The target is a PaaI family thioesterase from Oceanospirillaceae.

Target sequence: MNINHEQVLVAKCVNGKLTSVRVDVSPITQELGMVIESAEAGNLLLSFELGEQYSQGNHVIQGGAVTMALDAGLAFSALSMIKDGQSVATLNMQTQFFKPVHPGKVWVRAKVDKPGRNIMFCSAQLVDKDDRVLATAQSPLQVINL

Starting minibinder sequence: SSEDEEERKEAIRDELESLRAFLKDNPDSSEVKSFIKSALEVVSSMPESEISEESKELIKELKEMVN

This is the structural model for those sequences.
Amino acid sequence: MNINHEQVLVAKCVNGKLTSVRVDVSPITQELGMVIESAEAGNLLLSFELGEQYSQGNHVIQGGAVTMALDAGLAFSALSMIKDGQSVATLNMQTQFFKPVHPGKVWVRAKVDKPGRNIMFCSAQLVDKDDRVLATAQSPLQVINL
Amino acid sequence: SSEDEEERKEAIRDELESLRAFLKDNPDSSEVKSFIKSALEVVSSMPESEISEESKELIKELKEMVN
């Protein structure tokens, strides 16, 4: 059986009700400083450290980096709903940018709005320390059997 | 086995019914309509042996609802 190590980690967090778990399973999650702050099936709170290296030089995080954090949230919320031996594939993603994101820590609230055996609809919000929504995203994710 | 195939057929039909309900609960959401279109693309790639006649009717209805 092929294994998605991210799915396994998420399952541990959900089943064990673990909090503040660093996600070190891939270079991109390490680079983004990704942490699972809390996890329930289909409902995750994540945090990321978006440093100056993602800034446009004006102390504002490039939209693509904001999108990477949102994308990780969308994917992990879907991973919390599937079984060992499965994974998810992003089919597309829609992102809305409302406010500038400054270098530092951000949080992503991600949820599965419509669960499904073959396809799920997920949404995510990126928020600052004051719980202001800075950006949002939505994605259909396809369930893949490995 | 034919029992496993019938279970997959039923699961696909149930998922399509659930998608219809979701769309009906969100009739003016462009995001939900886009999601349904993506879901229909996924279903179109599935083996015909897993698509019941009931599922074909649901697919037709969903296509009309997102048009």

All structures and changes in binding here come from computation, not measurement.

Problem: The baseline, the best design so far, is initially the starting binder. In its first helix, Ala11 touches target Arg117, and Phe22 lies against target Lys114 and Phe121. With A11S and F22I, is it predicted to become less sticky?

Solution: Yes, much less sticky, and no reliable bound arrangement emerges. Isoleucine may be a poor substitute for a flat ring beside target Phe121, but either swap could be responsible.

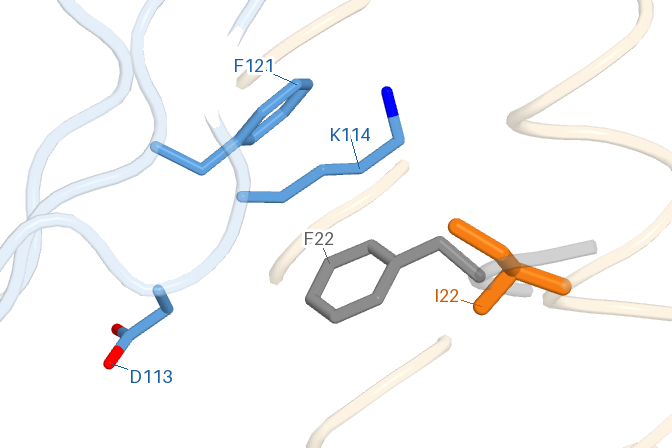
F22I beside target Asp113, Lys114 and Phe121, with old side chains gray, new ones orange and target residues blue. Throughout, dashed lines are the polar contacts of just the one model drawn; the text goes by what most predictions agree on, which may be fewer bonds.

Problem: Binder Ser18 hydrogen-bonds to target Lys114, while Phe35, in the second helix, covers target Lys114, Ile119, Met120, Phe121 and Pro140. What's the verdict on S18G with F35N?

Solution: Favourable: predicted binding improves, making this the baseline. Gly18 only grazes target Lys114, and Asn35 keeps target Phe121 and Pro140. Binder Leu19 and Ile36 now reach target Phe121, and binder Phe22 meets target Asp113. Shedding bulk may let the helices settle closer.

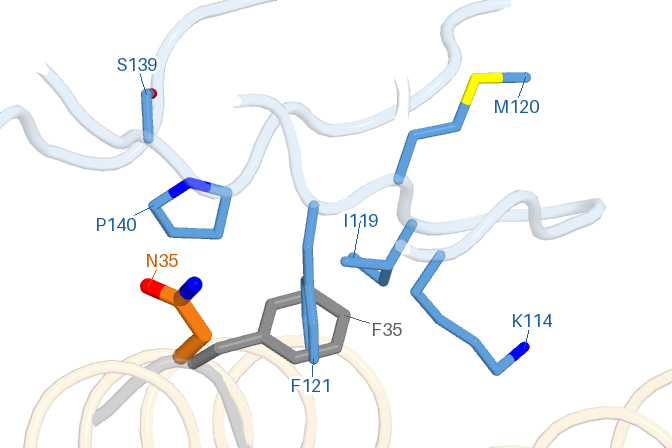
F35N among target Lys114, Ile119, Phe121 and Pro140.

Problem: Binder Glu15 hydrogen-bonds to the target backbone from Arg117 to Ile119. Binder Leu19, Phe22 and Ala39 all touch target Phe121. Does the E15R, L19R, F22L, A39Y variant hold on more tightly?

Solution: Seemingly not; its predicted grip loosens sharply, leaving its placement uncertain. Arginine cannot accept hydrogen bonds as glutamate does, and tyrosine may crowd alanine's space, though no swap is isolated.

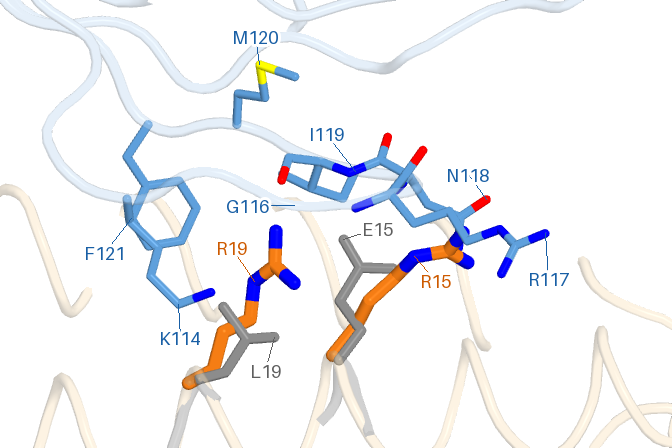
E15R and L19R overlaid on the baseline pose, near target Arg117, Asn118 and Phe121.

Problem: Binder Glu15 also bonds to target Asn118's side chain, while loop residue Glu50 has no lasting contact. Is predicted binding lower or higher after E15D and E50L?

Solution: Lower. Asp15 keeps the hydrogen bonds, and Leu50 stays out of contact. Binder Asp14 gains a salt bridge to target Arg117, but binder Ser38 and Ala39 lose packing against target Pro140 and Phe121, respectively. The shorter acid may shift the binder, at the second helix's expense.

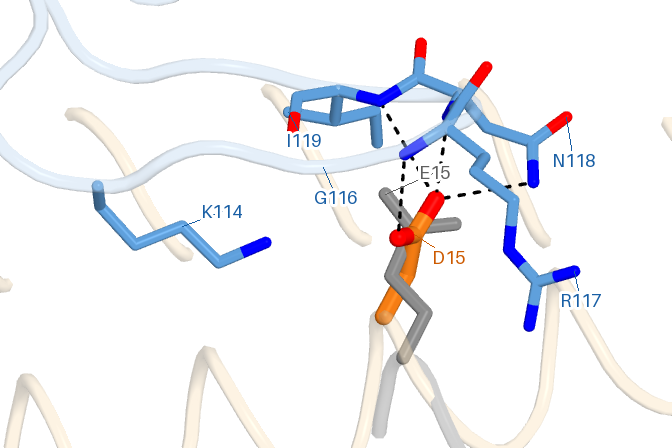
E15D beside target Gly116, Arg117, Asn118 and Ile119.

Problem: Binder Glu31 touches target Gln138 and sits near the like charge of target Asp113. Binder Ser38 bonds to target Asn92 and touches target Pro140. Do E31T and S38V make the binder less sticky?

Solution: Yes, far less in the prediction. Thr31 bonds to target Gln94, and Val38 rests on target Leu91 and Asn92. However, binder Glu15 loses its bond to target Arg117's backbone, and binder Val42 leaves target Gln142. The new contacts may be hard to reconcile with the existing hold on the target's loop.

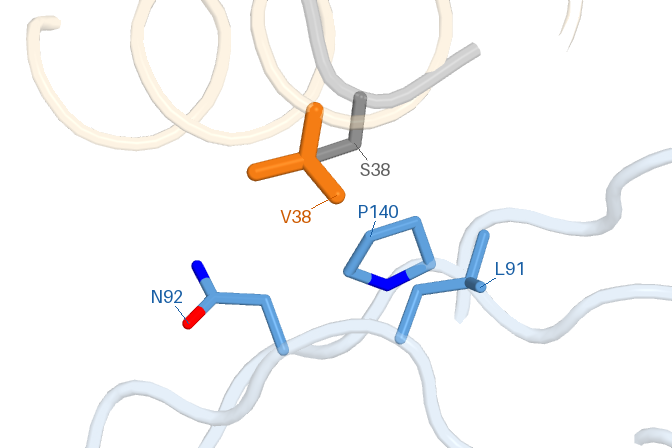
S38V with target Leu91, Asn92 and Pro140.

Problem: Binder Val42 nestles against target Leu91, Ile119 and Gln142, and binder Met46 against target Asn118. What's the verdict on V42I with M46N?

Solution: Strongly unfavourable, with much weaker predicted binding and no dependable pose. Isoleucine could overfill valine's niche, or asparagine could lack methionine's reach.

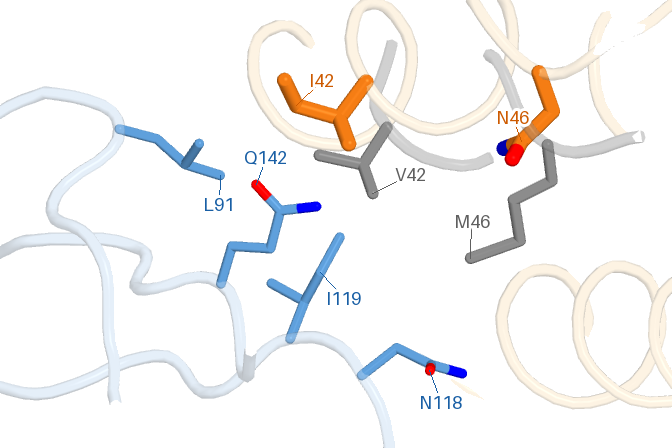
V42I and M46N near target Leu91, Asn118, Ile119 and Gln142.

Problem: Binder Ser2 makes no regular contact, Phe22 and Asn35 both touch target Phe121, and Val42 meets target Leu91 and Ile119. Does the S2N, F22Y, N35F, V42T variant hold on more tightly?

Solution: Seemingly not; the modelled grip is far looser, and the binder cannot be placed with confidence. Threonine brings a hydroxyl into greasy surroundings, and the restored Phe35 may bring crowding, but the swaps cannot be separated.

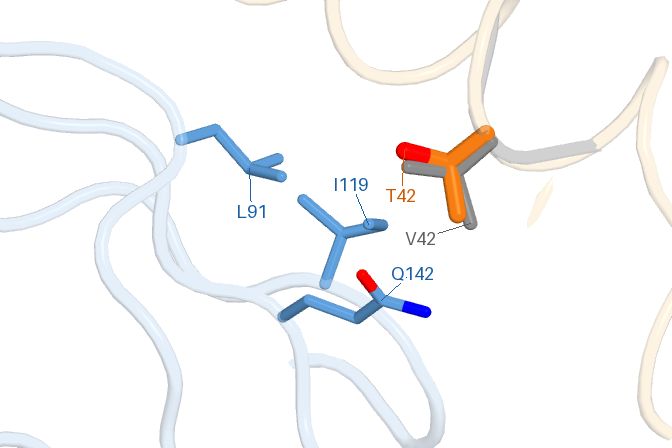
V42T overlaid on the baseline pose, with target Leu91, Ile119 and Gln142.

Problem: Binder Glu15 engages the target's Gly116–Asn118 loop, and binder Glu31 lies by target Asp113 and Gln138. Is predicted binding lower or higher after E15R and E31Y?

Solution: Much lower, with no trustworthy arrangement. Tyr31 removes a charge repulsion, but Arg15 probably suits neither the backbone NH groups nor the positive charges of target Lys114 and Arg117.

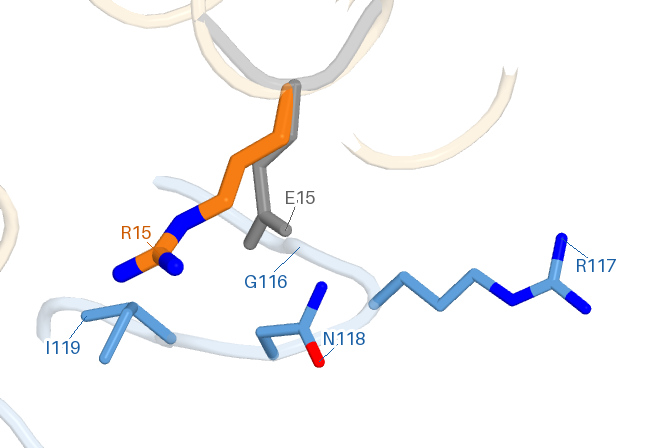
E15R overlaid on the baseline pose, beside target Gly116 through Ile119.

Problem: Binder Ala11 and Glu15 contact target Arg117, Glu31 touches target Gln138, and Ile36 touches target Phe121. With A11P, E15L, E31D and I36V, does the binder become less sticky?

Solution: Yes, it is predicted to be far less sticky, without a convincing pose. Proline tends to break helices, and leucine's side chain cannot hydrogen-bond; either could suffice.

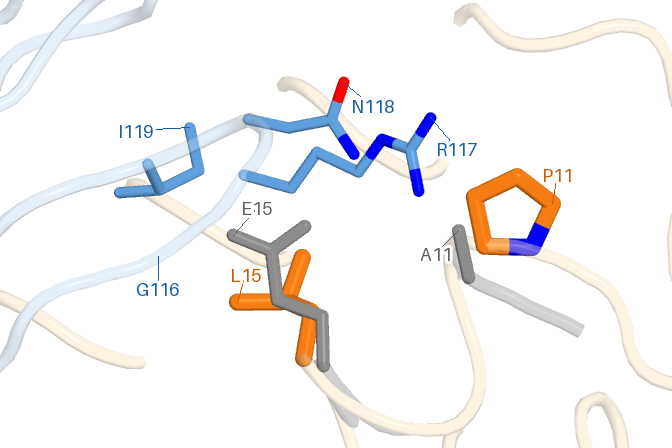
E15L and A11P overlaid on the baseline pose, near target Arg117 and Asn118.

Problem: Binder Glu15 bonds to the target's loop, while Leu19 and Phe22 lie against target Phe121. What's the verdict on E15R, L19E and F22Y?

Solution: Unfavourable: computed binding falls steeply, and the placement is again doubtful. Every Arg15 variant so far shares this result, though always alongside other swaps. Glu19 also puts a charge against a nonpolar ring.

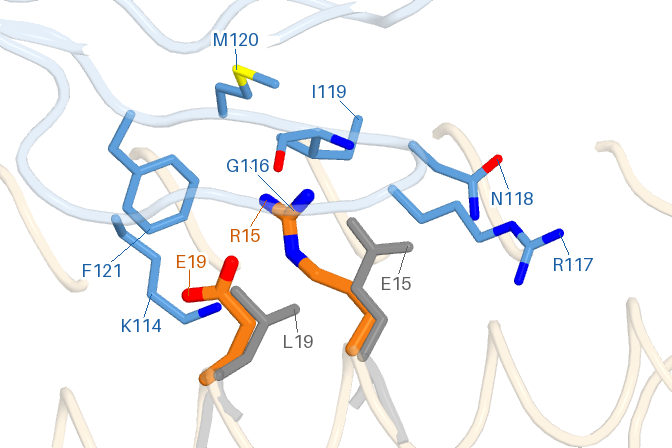
E15R and L19E overlaid on the baseline pose, near target Lys114, Arg117 and Phe121.

Problem: Binder Leu19 touches target Phe121, and binder Val42 touches target Leu91, Ile119 and Gln142. Does the L19D, V42H variant hold on more tightly?

Solution: Seemingly not; its predicted grip loosens, and it sits differently. Asp19 forms a salt bridge with target Lys114, while His42 bonds to target Asp113 and meets target Phe121 and Cys122. These polar links apparently do not repay the lost hydrophobic fit.

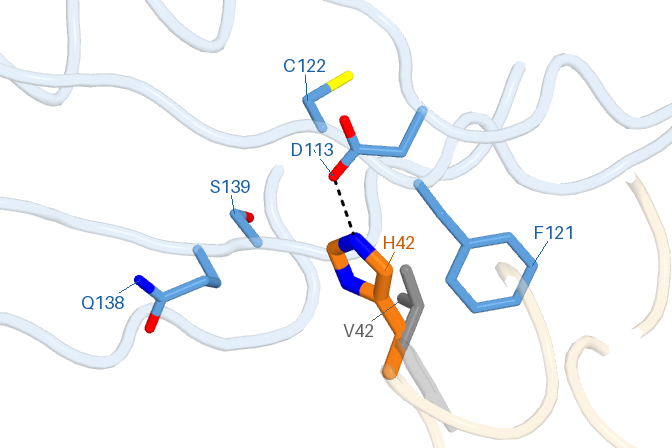
V42H with the baseline overlaid on the variant's pose, near target Asp113, Phe121 and Cys122.

Problem: Binder Glu15 holds the target's loop, Glu31 lies near target Asp113, Ser34 brushes target Gln94, and Ser38 bonds to target Asn92. Is predicted binding lower or higher after E15D, E31T, S34T and S38V?

Solution: Higher, and this becomes the baseline. Asp15 keeps most of the loop bonds and adds a salt bridge to target Lys114, while binder Asp14 pairs with target Arg117. Thr31 and Thr34 meet target Gln94, Val38 rests on target Leu91 and Asn92, and binder Asn35 bonds to target Asn92.

Three of these swaps appeared in variants that fared worse. Perhaps the shorter Asp15 and the new second-helix contacts suit the same binder position, although Thr34 or the absence of E50L could also matter.

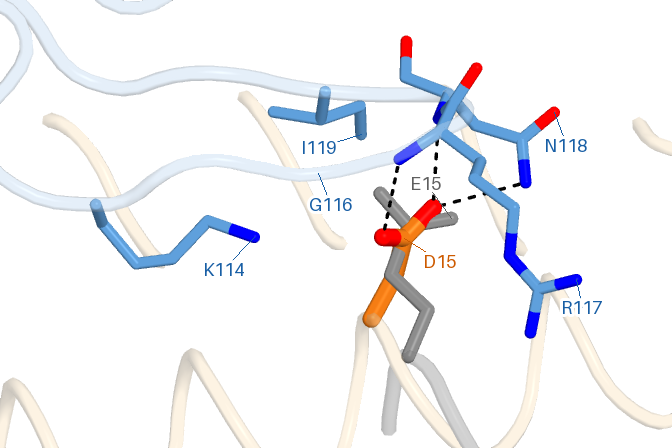
E15D with target Lys114 and Gly116 through Ile119.

Problem: Binder Ala11 touches target Arg117, Gly18 skims target Lys114, and Asn35 bonds to target Asn92 and Gln94. With A11K, G18N and N35K, does the binder become less sticky?

Solution: Yes, predicted stickiness drops greatly, and no pose is credible. All three side chains grow. Lys11 may repel target Arg117, and Lys35 is unlikely to reproduce asparagine's bonds.

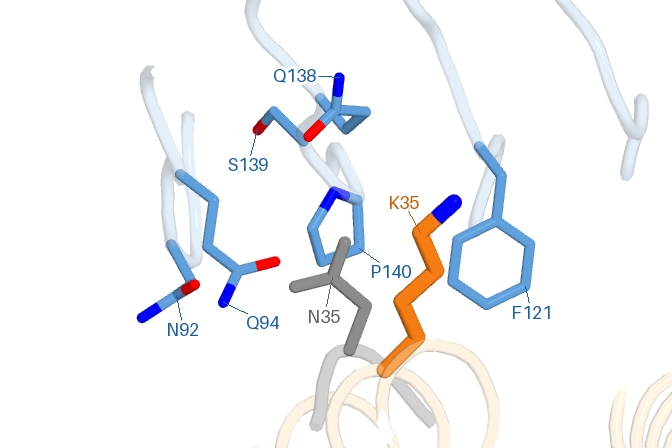
N35K near target Asn92, Gln94, Phe121 and Pro140.

Problem: Binder Glu5 and Glu6, early in the first helix, have no sustained target contact. What's the verdict on E5L with E6L?

Solution: Neutral. Predicted binding is essentially unchanged, and the baseline stays. The leucines also remain clear of the target, which likely explains the result.

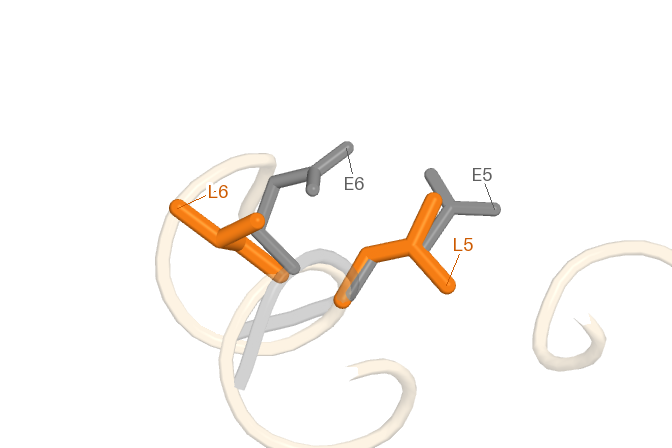
E5L and E6L, with no target residue close enough to draw.

Problem: Binder Val38 touches target Leu91 and Asn92, Val43 scarcely reaches target Ile119, and Val66, in the third helix, is off the interface. Does the V38Q, V43I, V66A variant hold on more tightly?

Solution: Seemingly yes, by prediction, and it becomes the baseline. Gln38 bonds to target Asn92 and the backbone of target Leu91, Ile43 packs against target Ile119, and Ala66 stays away. Isoleucine's extra carbon plausibly fills a gap, though the new bonds may contribute.

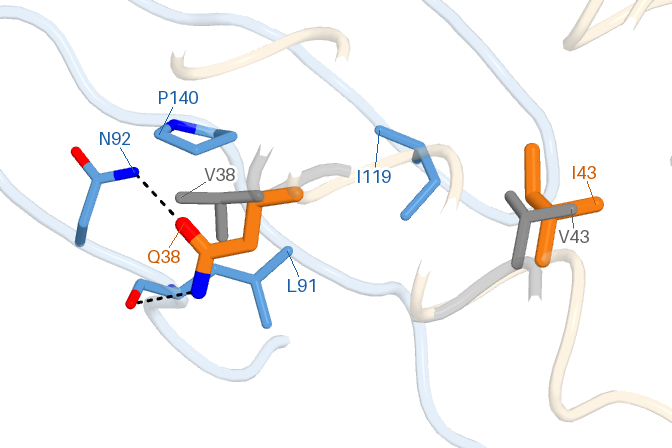
V38Q and V43I with target Leu91, Asn92 and Ile119.

Problem: Binder Leu19 touches target Lys114 and Phe121, and binder Gln38 bonds to target Leu91 and Asn92. Is predicted binding lower or higher after L19M and Q38V?

Solution: Higher, giving a new baseline. Met19 spans target Ile119 and Phe121, and Val38 resumes its earlier packing, while binder Asp15 loses its salt bridge to target Lys114. Flexible methionine may fit this nonpolar patch better, and Gln38's bonds appear dispensable.

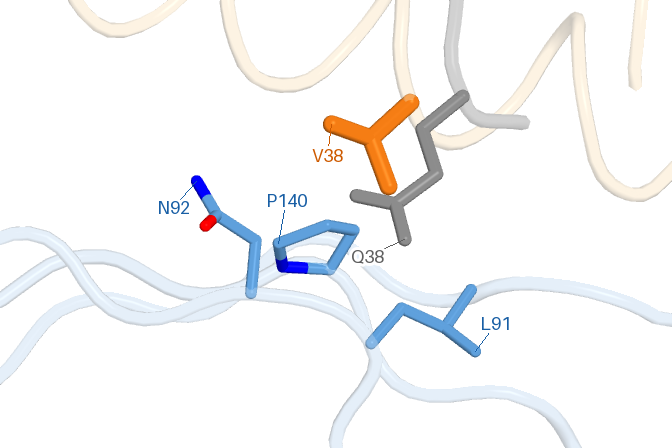
Q38V beside target Leu91, Asn92 and Pro140.

Problem: Binder Ile12 is only just in contact with target Asn118, and Asp15 bonds to the target backbone from Arg117 to Ile119. With I12H and D15T, does the binder become less sticky?

Solution: Yes, less sticky as modelled. His12 bonds to target Asn118, but Thr15 keeps a backbone bond only to that residue. Binder Val42 and Met46 lose contact with target Ile119 and Asn118, respectively. A single hydroxyl probably cannot replace a carboxylate here.

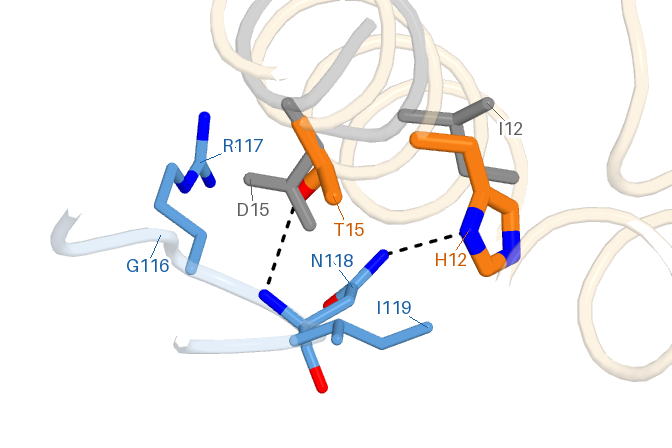
D15T and I12H beside target Gly116 through Ile119.

The best design overall is the L19M, Q38V variant, with a confidently modelled interface and far better predicted binding than the start. It carries E15D, S18G, L19M, E31T, S34T, F35N, S38V, V43I and V66A.

Final sequence: SSEDEEERKEAIRDDLEGMRAFLKDNPDSSTVKTNIKVALEVISSMPESEISEESKELIKELKEMAN

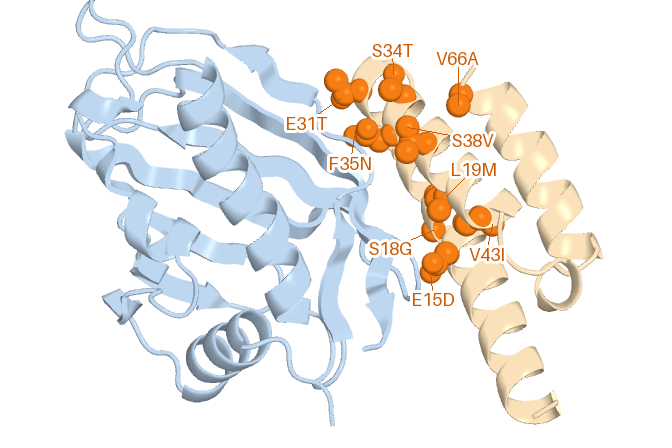
The final complex, with the target pale blue, the binder pale orange and side chains changed from the start as orange spheres.

The predictions favor an acid at binder position 15, bonding to the target backbone from Arg117 to Ile119, with binder Asp14 pairing with target Arg117. They favor nonpolar side chains around target Ile119 and Phe121: binder Met19, Phe22, Ile36, Ala39, Val42 and Ile43. Along target Leu91, Asn92 and Gln94, they favor compact, uncharged residues: binder Thr31, Thr34, Asn35 and Val38, the last also replaceable by glutamine. Asp15, Thr31 and Val38 were favored only when introduced together with Thr34.

Since swaps always came in groups, the warnings are tentative: avoid losing the acid at binder position 15, charging 19, replacing Phe22 or Val42, or enlarging 11, 18, 35 and 39.